# Fitting two helices to a DUF4232 surface

How does a binder grip a surface that mixes small side chains, acidic groups and exposed backbone? Alanine and serine offer little to wrap around, and polar atoms that give up their water need new partners. That is the problem posed by this patch of strands and loops on a DUF4232 domain-containing protein.

Target sequence: MRAIPLTVTALAAALLLTACNGGGSKSGGGSSSSACEIGGVSLQIGSASVAPGAGDTGEIPVSMTNQSAPCTLDDFANVVLGAGGTEAKVPVLKGAKAQKLRLAKGDSATFTISYVRGKAGDKTSLDAKTVKITLPGTATSRSFPWSYGPVAGQGSGPNASVSAFQQAGD

The starting design is a 69-residue minibinder that meets the target with two helices: HLSPEEQEMMRQMRIKMLRRMKRRLLMMAQMHAEMMERNGASPEARMMYRMMTLMYRFLTLQIQREQAQ

The predicted pose of the binder on its target:
């Protein structure tokens, strides 16, 4: 009798969650001259200024702390907004120039995503639901919820920008 | 005439001051945005908010310039 498939997916979901959080991420640092890997940093979106209405600008700081071997940030983060199967790359802030940063273990860096709020339901606005961040020189990303409202369009892309990394620290 | 060590210390103090200003400015902008969302926005409140976010972006670029020196 073929009543029950052997591949009950509940166990697979639990394994995926534990595999993602397995010890590999905290030990994934590179050499002192290698790019910072997303698995070797803590990455979080800080307190943001959410644009209150259509046409206003919001400012969303993103912070990271290197938790592994010394590494470099060379170029801009790659930031992609997601909206129900549509992806939109956030361009670099005009006039920004990337500075190569070397982060020792425990050093922090920040960059800012700036955006113009769009009108809900507007065809030119992106109803963003996620933001995906990839560190420069690497292929692996981390996704966060986007809770800052729709993003206005500008030409063929989002009216938003990514600033250069800036070393933080006190 | 400042020594290289003194010049670097002054650069770091400027960066620290700019970071503090930037954090305070973002917090104030967030508070204004929340007030406008709850209570509606007067033209004056929207103008103040826009000036804060413009200044936040300007400070972001100034810190970048200091770090390049």
């Amino acid at each position: 009798m073929r009543a029950i498939p052997l591949t009950v997916t509940a166990l697979a979901a639990a394994l995926l969650l534990t595999a993602c959080n397995g010890g590999g991420s905290k030990s994934g640092g590179g050499s002192s001259s290698s790019a910072c890997e997303i698995g070797g940093v803590s990455l979080q979106i800080g307190s943001a200024s959410v644009a209150p209405g259509a046409g206003d600008t919001g400012e969303i700081p993103v912070s990271m702390t290197n938790q592994s071997a010394p590494c470099t940030l060379d170029d801009f983060a790659n930031v992609v907004l997601g909206a129900g199967g549509t992806e939109a790359k956030v361009p670099v802030l005009k006039g920004a120039k990337a500075q190569k940063l070397r982060l020792a273990k425990g050093d922090s860096a920040t960059f800012t995503i700036s955006y113009v709020r769009g009108k809900a339901g507007d065809k030119t606005s992106l109803d963003a639901k996620t933001v995906k961040i990839t560190l420069p020189g690497t292929a692996t990303s981390r996704s966060f919820p986007w809770s800052y409202g729709p993003v206005a369009g500008q030409g063929s892309g989002p009216n938003a920008s990514v600033s250069a990394f800036q070393q933080a620290g006190d | 005439h400042l020594s290289p060590e003194e010049q670097e210390m002054m650069r770091q103090m400027r960066i620290k001051m700019l970071r503090r200003m930037k954090r305070r400015l973002l917090m104030m902008a967030q508070m204004h945005a929340e007030m406008m969302e709850r209570n509606g926005a007067s033209p004056e409140a929207r103008m103040m908010y826009r000036m804060m976010t413009l200044m936040y972006r300007f400070l972001t670029l100034q810190i970048q310039r200091e770090q390049a020196q």

Nothing here is measured in a lab: all structures and effects on binding are computed. Each new design makes one change to the running best and is compared with it.

## Around the target's Pro52 and Asp56

Would Arg46→Lys make a stronger or weaker binder?

Prediction: Weaker. Arg46, on the binder's second helix, forms a salt bridge with the target's Asp56. Lysine keeps the charge, yet this design cannot be placed reliably on the target. Arginine's longer reach and broad, hydrogen-bonding tip may matter here.

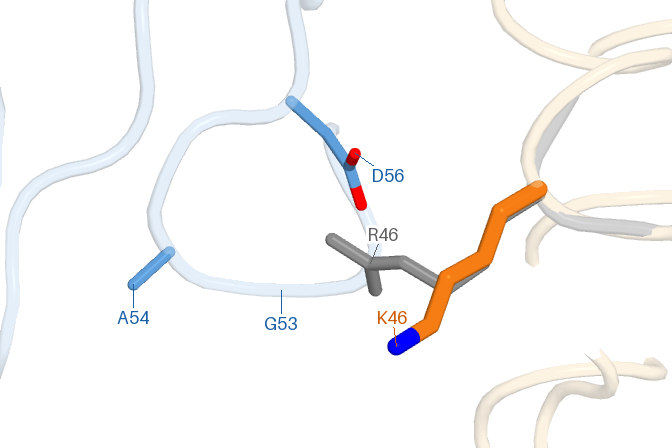
Arg46→Lys is overlaid on the earlier pose, with the old side chain gray, the new one orange, and target residues Gly53, Ala54 and Asp56 blue. Only one of the repeated predictions is pictured each time, with dashes for its possible hydrogen bonds; only those that persist from model to model count as bonds in the text.

What happens to binding with Ala33→Ile?

Prediction: It likely drops sharply. Ala33, on the first helix, rests against the target's Pro52. With isoleucine, no convincing bound arrangement emerges, perhaps because a branched side chain is too bulky for this close approach.

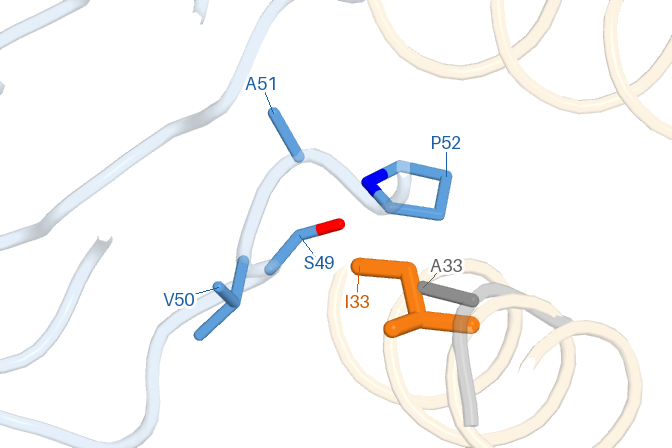
Ala33→Ile is overlaid on the earlier pose beside target residues Ser49 through Pro52.

## Facing the target's Glu59

How does Ala29→Lys compare with the running best?

Prediction: It probably does better. On the first helix, alanine only grazes the target's Ser49. Lysine lies along Ser49 and Glu59, forms a salt bridge with Glu59 and hydrogen bonds to the target's Thr57 backbone. These gains appear to outweigh losses elsewhere, including the salt bridge from binder Arg50 to target Asp56. Lys29 is carried forward.

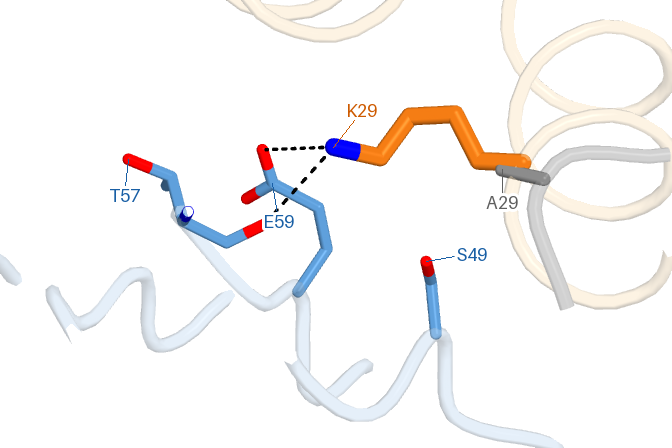
Ala29→Lys is shown with target residues Ser49, Thr57 and Glu59.

Is binding better after Lys29→Met?

Prediction: No, it is expected to be worse. Methionine still touches the target's Ser49 and Glu59, but makes neither the salt bridge nor the backbone hydrogen bond. A long side chain alone seems unable to replace lysine's charged tip, and Lys29 stays.

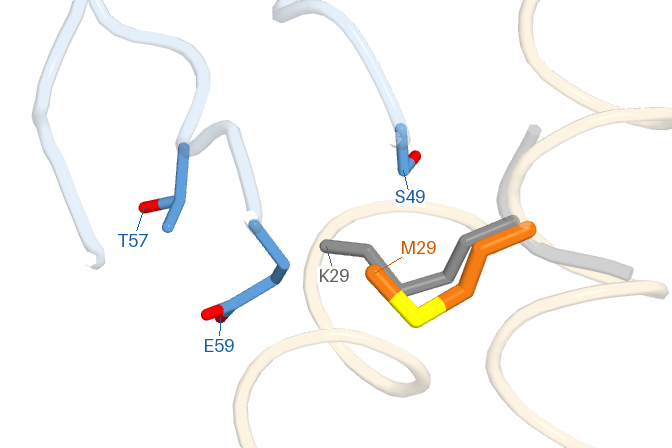
Lys29→Met appears beside target residues Ser49, Thr57 and Glu59.

## The target loops bearing Lys97 and Gln166

With Gln64→Glu, would you call the binder stronger or weaker?

Prediction: Stronger. Gln64, late in the second helix, hydrogen bonds to the target backbone at Gly95 and Lys97. Glutamate keeps the Lys97 bond and a contact with Ala96, gives up Gly95, and now touches Ala164 and bonds to its backbone. A carboxylate is a good acceptor for backbone NH groups, which may explain the gain; no salt bridge to Lys97 appears. Glu64 joins the running best.

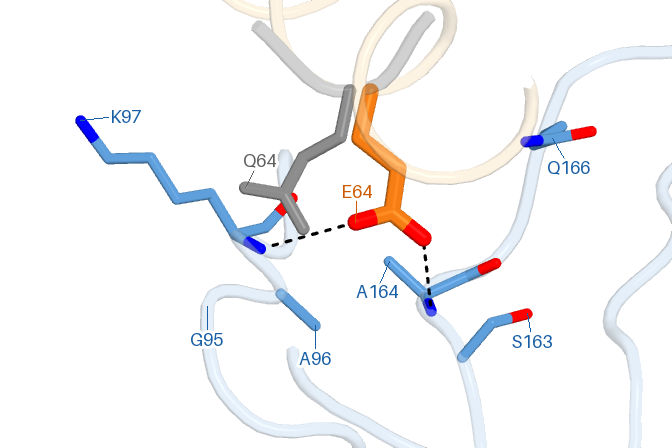
Gln64→Glu is shown among target residues Gly95, Ala96, Lys97 and Ala164.

What does Lys22→Ala do to binding?

Prediction: It likely falls a long way. Lys22, on the first helix, hydrogen bonds to the target's Gln166, whereas alanine makes no lasting contact. The binder shifts: its Arg50 regains a salt bridge to target Asp56, but Lys29 loses its bond to Thr57 and Ala33 leaves Pro52. Position 22 may help seat the whole helix.

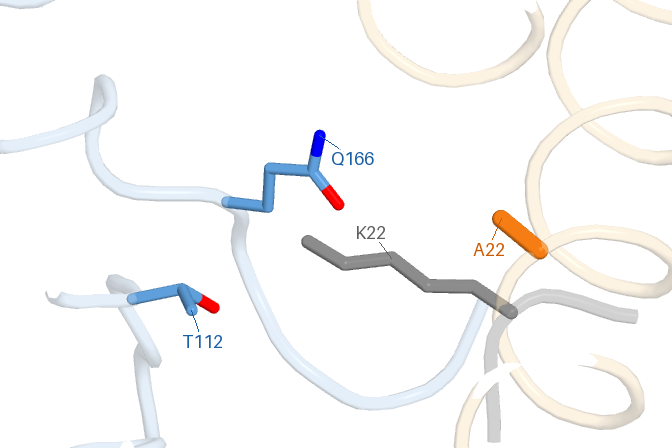
Lys22→Ala is drawn with target residues Thr112 and Gln166.

## Along the binder's first helix

How does Lys29→Ala fare against the running best?

Prediction: It probably falls far short. Restoring alanine removes the salt bridge to target Glu59 and the hydrogen bond to the Thr57 backbone, leaving a faint contact with Ser49. New contacts from the binder's Lys16 and Gln30 evidently do not compensate.

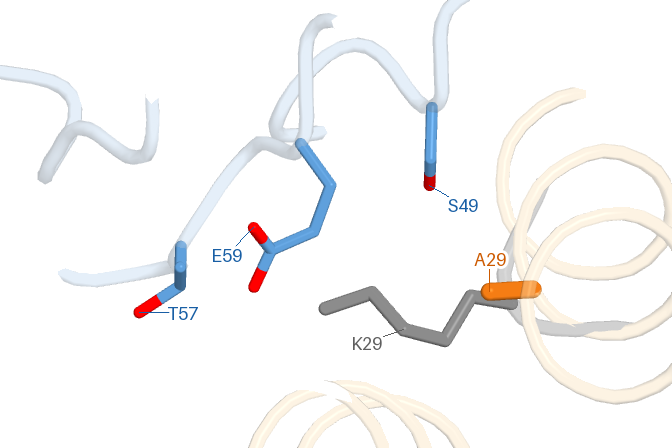
Lys29→Ala is shown facing target residues Ser49, Thr57 and Glu59.

Does Ala33→Ser improve binding, or not?

Prediction: No, modelled binding is worse. Serine trades alanine's contact with target Pro52 for a hydrogen bond to the Val50 backbone. That bond may not repay the cost of taking a hydroxyl out of water. Together with the isoleucine result, this suggests a spot suited to something both small and nonpolar.

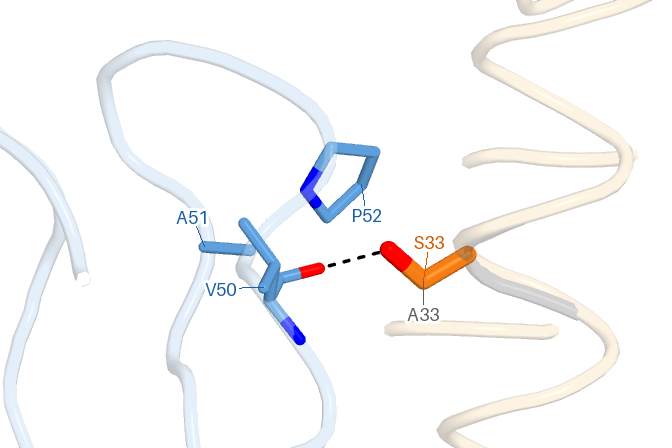
Ala33→Ser is shown near target residues Val50, Ala51 and Pro52, with the old binder overlaid on the new pose.

Would Lys22→Met give a stronger or weaker binder?

Prediction: Weaker. Methionine has much of lysine's length, but replaces the hydrogen bond to target Gln166 with only a glancing touch. That loss plausibly outweighs a new contact between binder Arg19 and target Ala168.

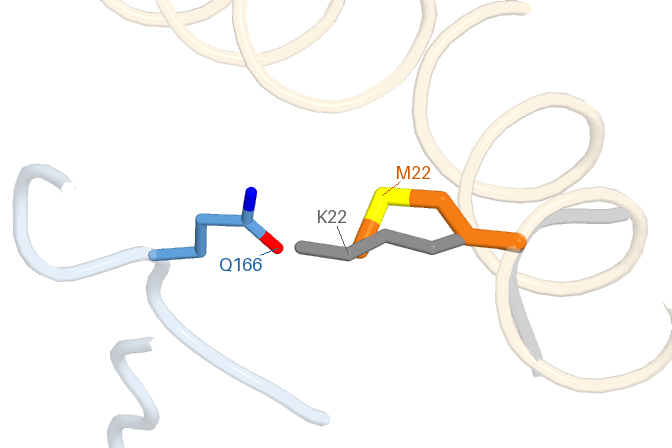
Lys22→Met is shown near target Gln166, with the old binder overlaid on the new pose.

What happens to binding in the Gln30→Leu design?

Prediction: It likely goes down. Glutamine sits against the target's Ala48 and Ser49, while leucine meets Ser47 and Ser49. The binder's Arg46 also gains a hydrogen bond to the target's Ala54 backbone. These contacts do not readily explain the decline.

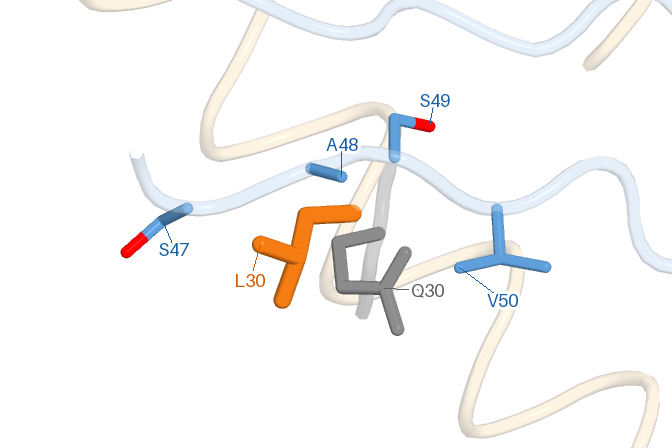
Gln30→Leu appears alongside target residues Ser47 through Val50.

## Opposite the target's acidic side chains

How does Tyr56→Asp measure up to the running best?

Prediction: It probably does far worse. The binder's Tyr56, on the second helix, leans on target Glu59 and Thr112 and hydrogen bonds to the latter. With aspartate, the binder's placement becomes uncertain. Losing the ring and putting a negative charge near Glu59 could both contribute.

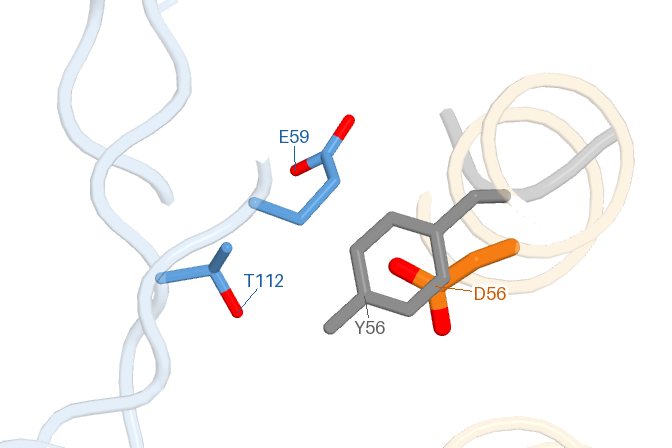
The binder's Tyr56→Asp change is shown with target residues Glu59 and Thr112.

Is binding any better after Arg46→Val?

Prediction: No, it is expected to be much worse. The salt bridge to target Asp56 disappears, and valine finds no stable contact in its place. Since lysine also falls short, this position seems to need both positive charge and arginine's shape.

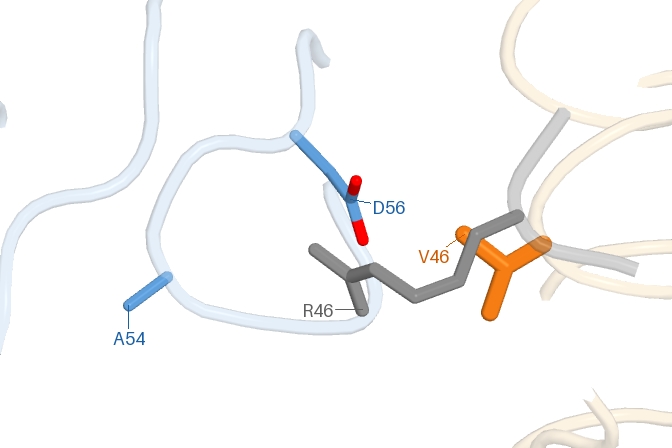
Arg46→Val is drawn beside target residues Ala54 and Asp56.

Would Lys16→Arg strengthen or weaken the binder?

Prediction: Neither; it is comparable to before. Both side chains, on the first helix, merely brush the target's Asp170. The pose shifts, but so marginal a contact seems indifferent to which positive residue supplies it. The running best keeps Lys16.

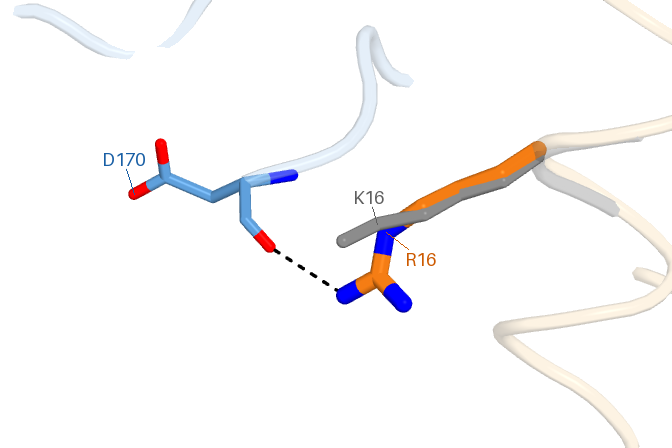
Lys16→Arg is shown with target Asp170.

## Between the target's Thr112 and Gln166

What does Thr60→Ile do to binding?

Prediction: It likely goes up. On the second helix, Thr60 makes a backbone hydrogen bond to target Gln166; isoleucine instead nestles against Thr112. The binder's Tyr56 loses its Thr112 contacts, while Lys16 settles against target Asp170, and Gln30 touches Ser47 and bonds to the Ala48 backbone. Better nonpolar packing, these wider adjustments, or both may be responsible. Ile60 is carried forward.

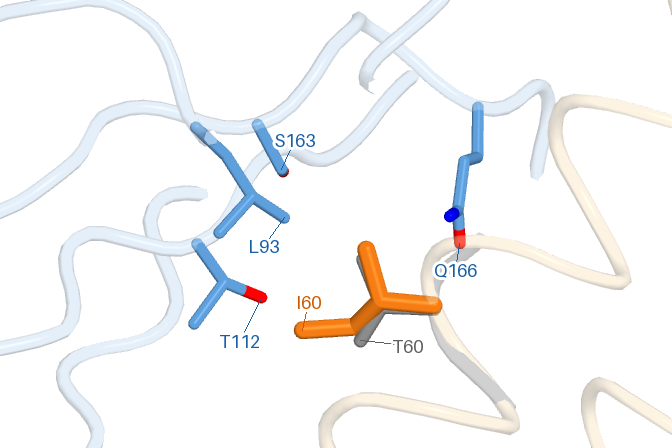
Thr60→Ile appears among target residues Leu93, Thr112, Ser163 and Gln166.

With Ile60 in place, how does Lys22→Met compare with the running best?

Prediction: It probably matches it. Methionine again loses the hydrogen bond to target Gln166, but now rests properly against that residue. The binder's Tyr56 recovers its Thr112 contacts, while its Gln30 and Tyr49 give up hydrogen bonds. The same change was predicted to hurt alongside Thr60, so its cost seems to depend on position 60. Lys22 stays.

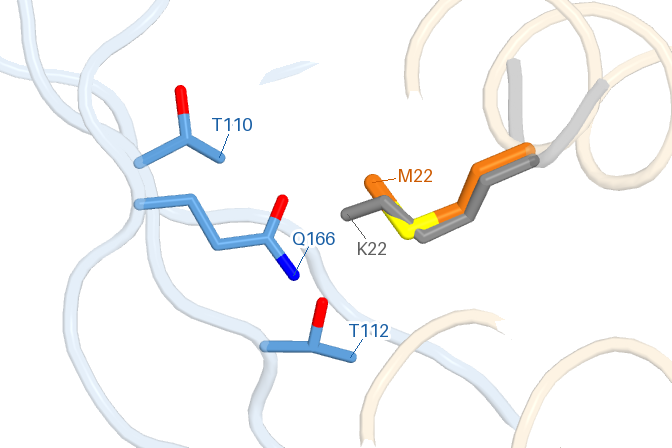
Lys22→Met is shown with target residues Thr110, Thr112 and Gln166.

## The target's stretch from Ser49 to Thr57

Is binding better after Tyr49→Asn, or not?

Prediction: No, computed binding is far worse. The binder's Tyr49, on the second helix, lies against target Pro52 and Asp56 and hydrogen bonds to target Ser49 and the Thr57 backbone. Asparagine yields no dependable pose. Although it can form hydrogen bonds, it presumably lacks the reach and surface to span these partners.

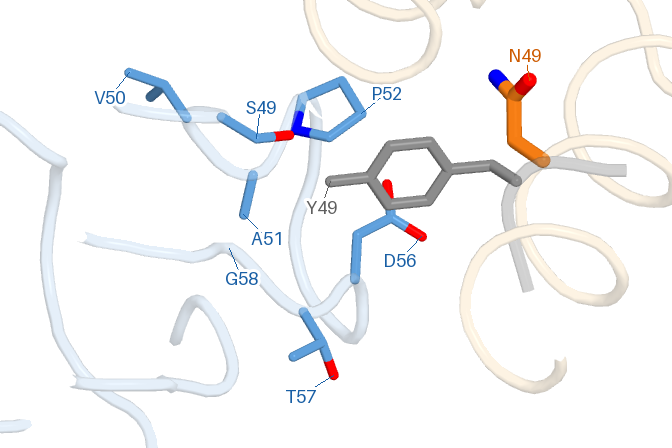
The binder's Tyr49→Asn change is overlaid on the earlier pose near target residues Ser49, Pro52, Asp56 and Thr57.

## The whole interface

The best design overall carries Ala29→Lys/Thr60→Ile/Gln64→Glu. It is predicted to be far better than the start, with a confidently modelled interface.

Final sequence: HLSPEEQEMMRQMRIKMLRRMKRRLLMMKQMHAEMMERNGASPEARMMYRMMTLMYRFLILQIEREQAQ

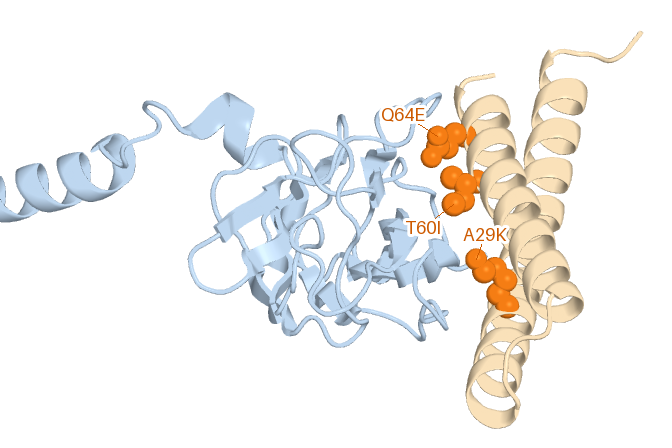
The final complex shows the target in pale blue and the binder in pale orange, with the changed side chains Lys29, Ile60 and Glu64 as orange spheres.

The predictions favor a binder that meets the target's acidic strand with well-placed positive charges: lysine at 29 for Glu59, and specifically arginine at 46 for Asp56. They favor tyrosines at binder positions 49 and 56 for broad contact, a small nonpolar alanine at 33 against target Pro52, and glutamine over leucine at 30.

Toward the other end of the site, they favor isoleucine at 60 against target Thr112 and glutamate at 64 to engage loop backbone. Binder position 22 appears to need a side chain long enough to reach target Gln166, with methionine matching lysine only once Ile60 is present.

The predictions argue against bulk or polarity at 33, an uncharged residue at 29, aspartate at 56, and short side chains at 22, 46 or 49.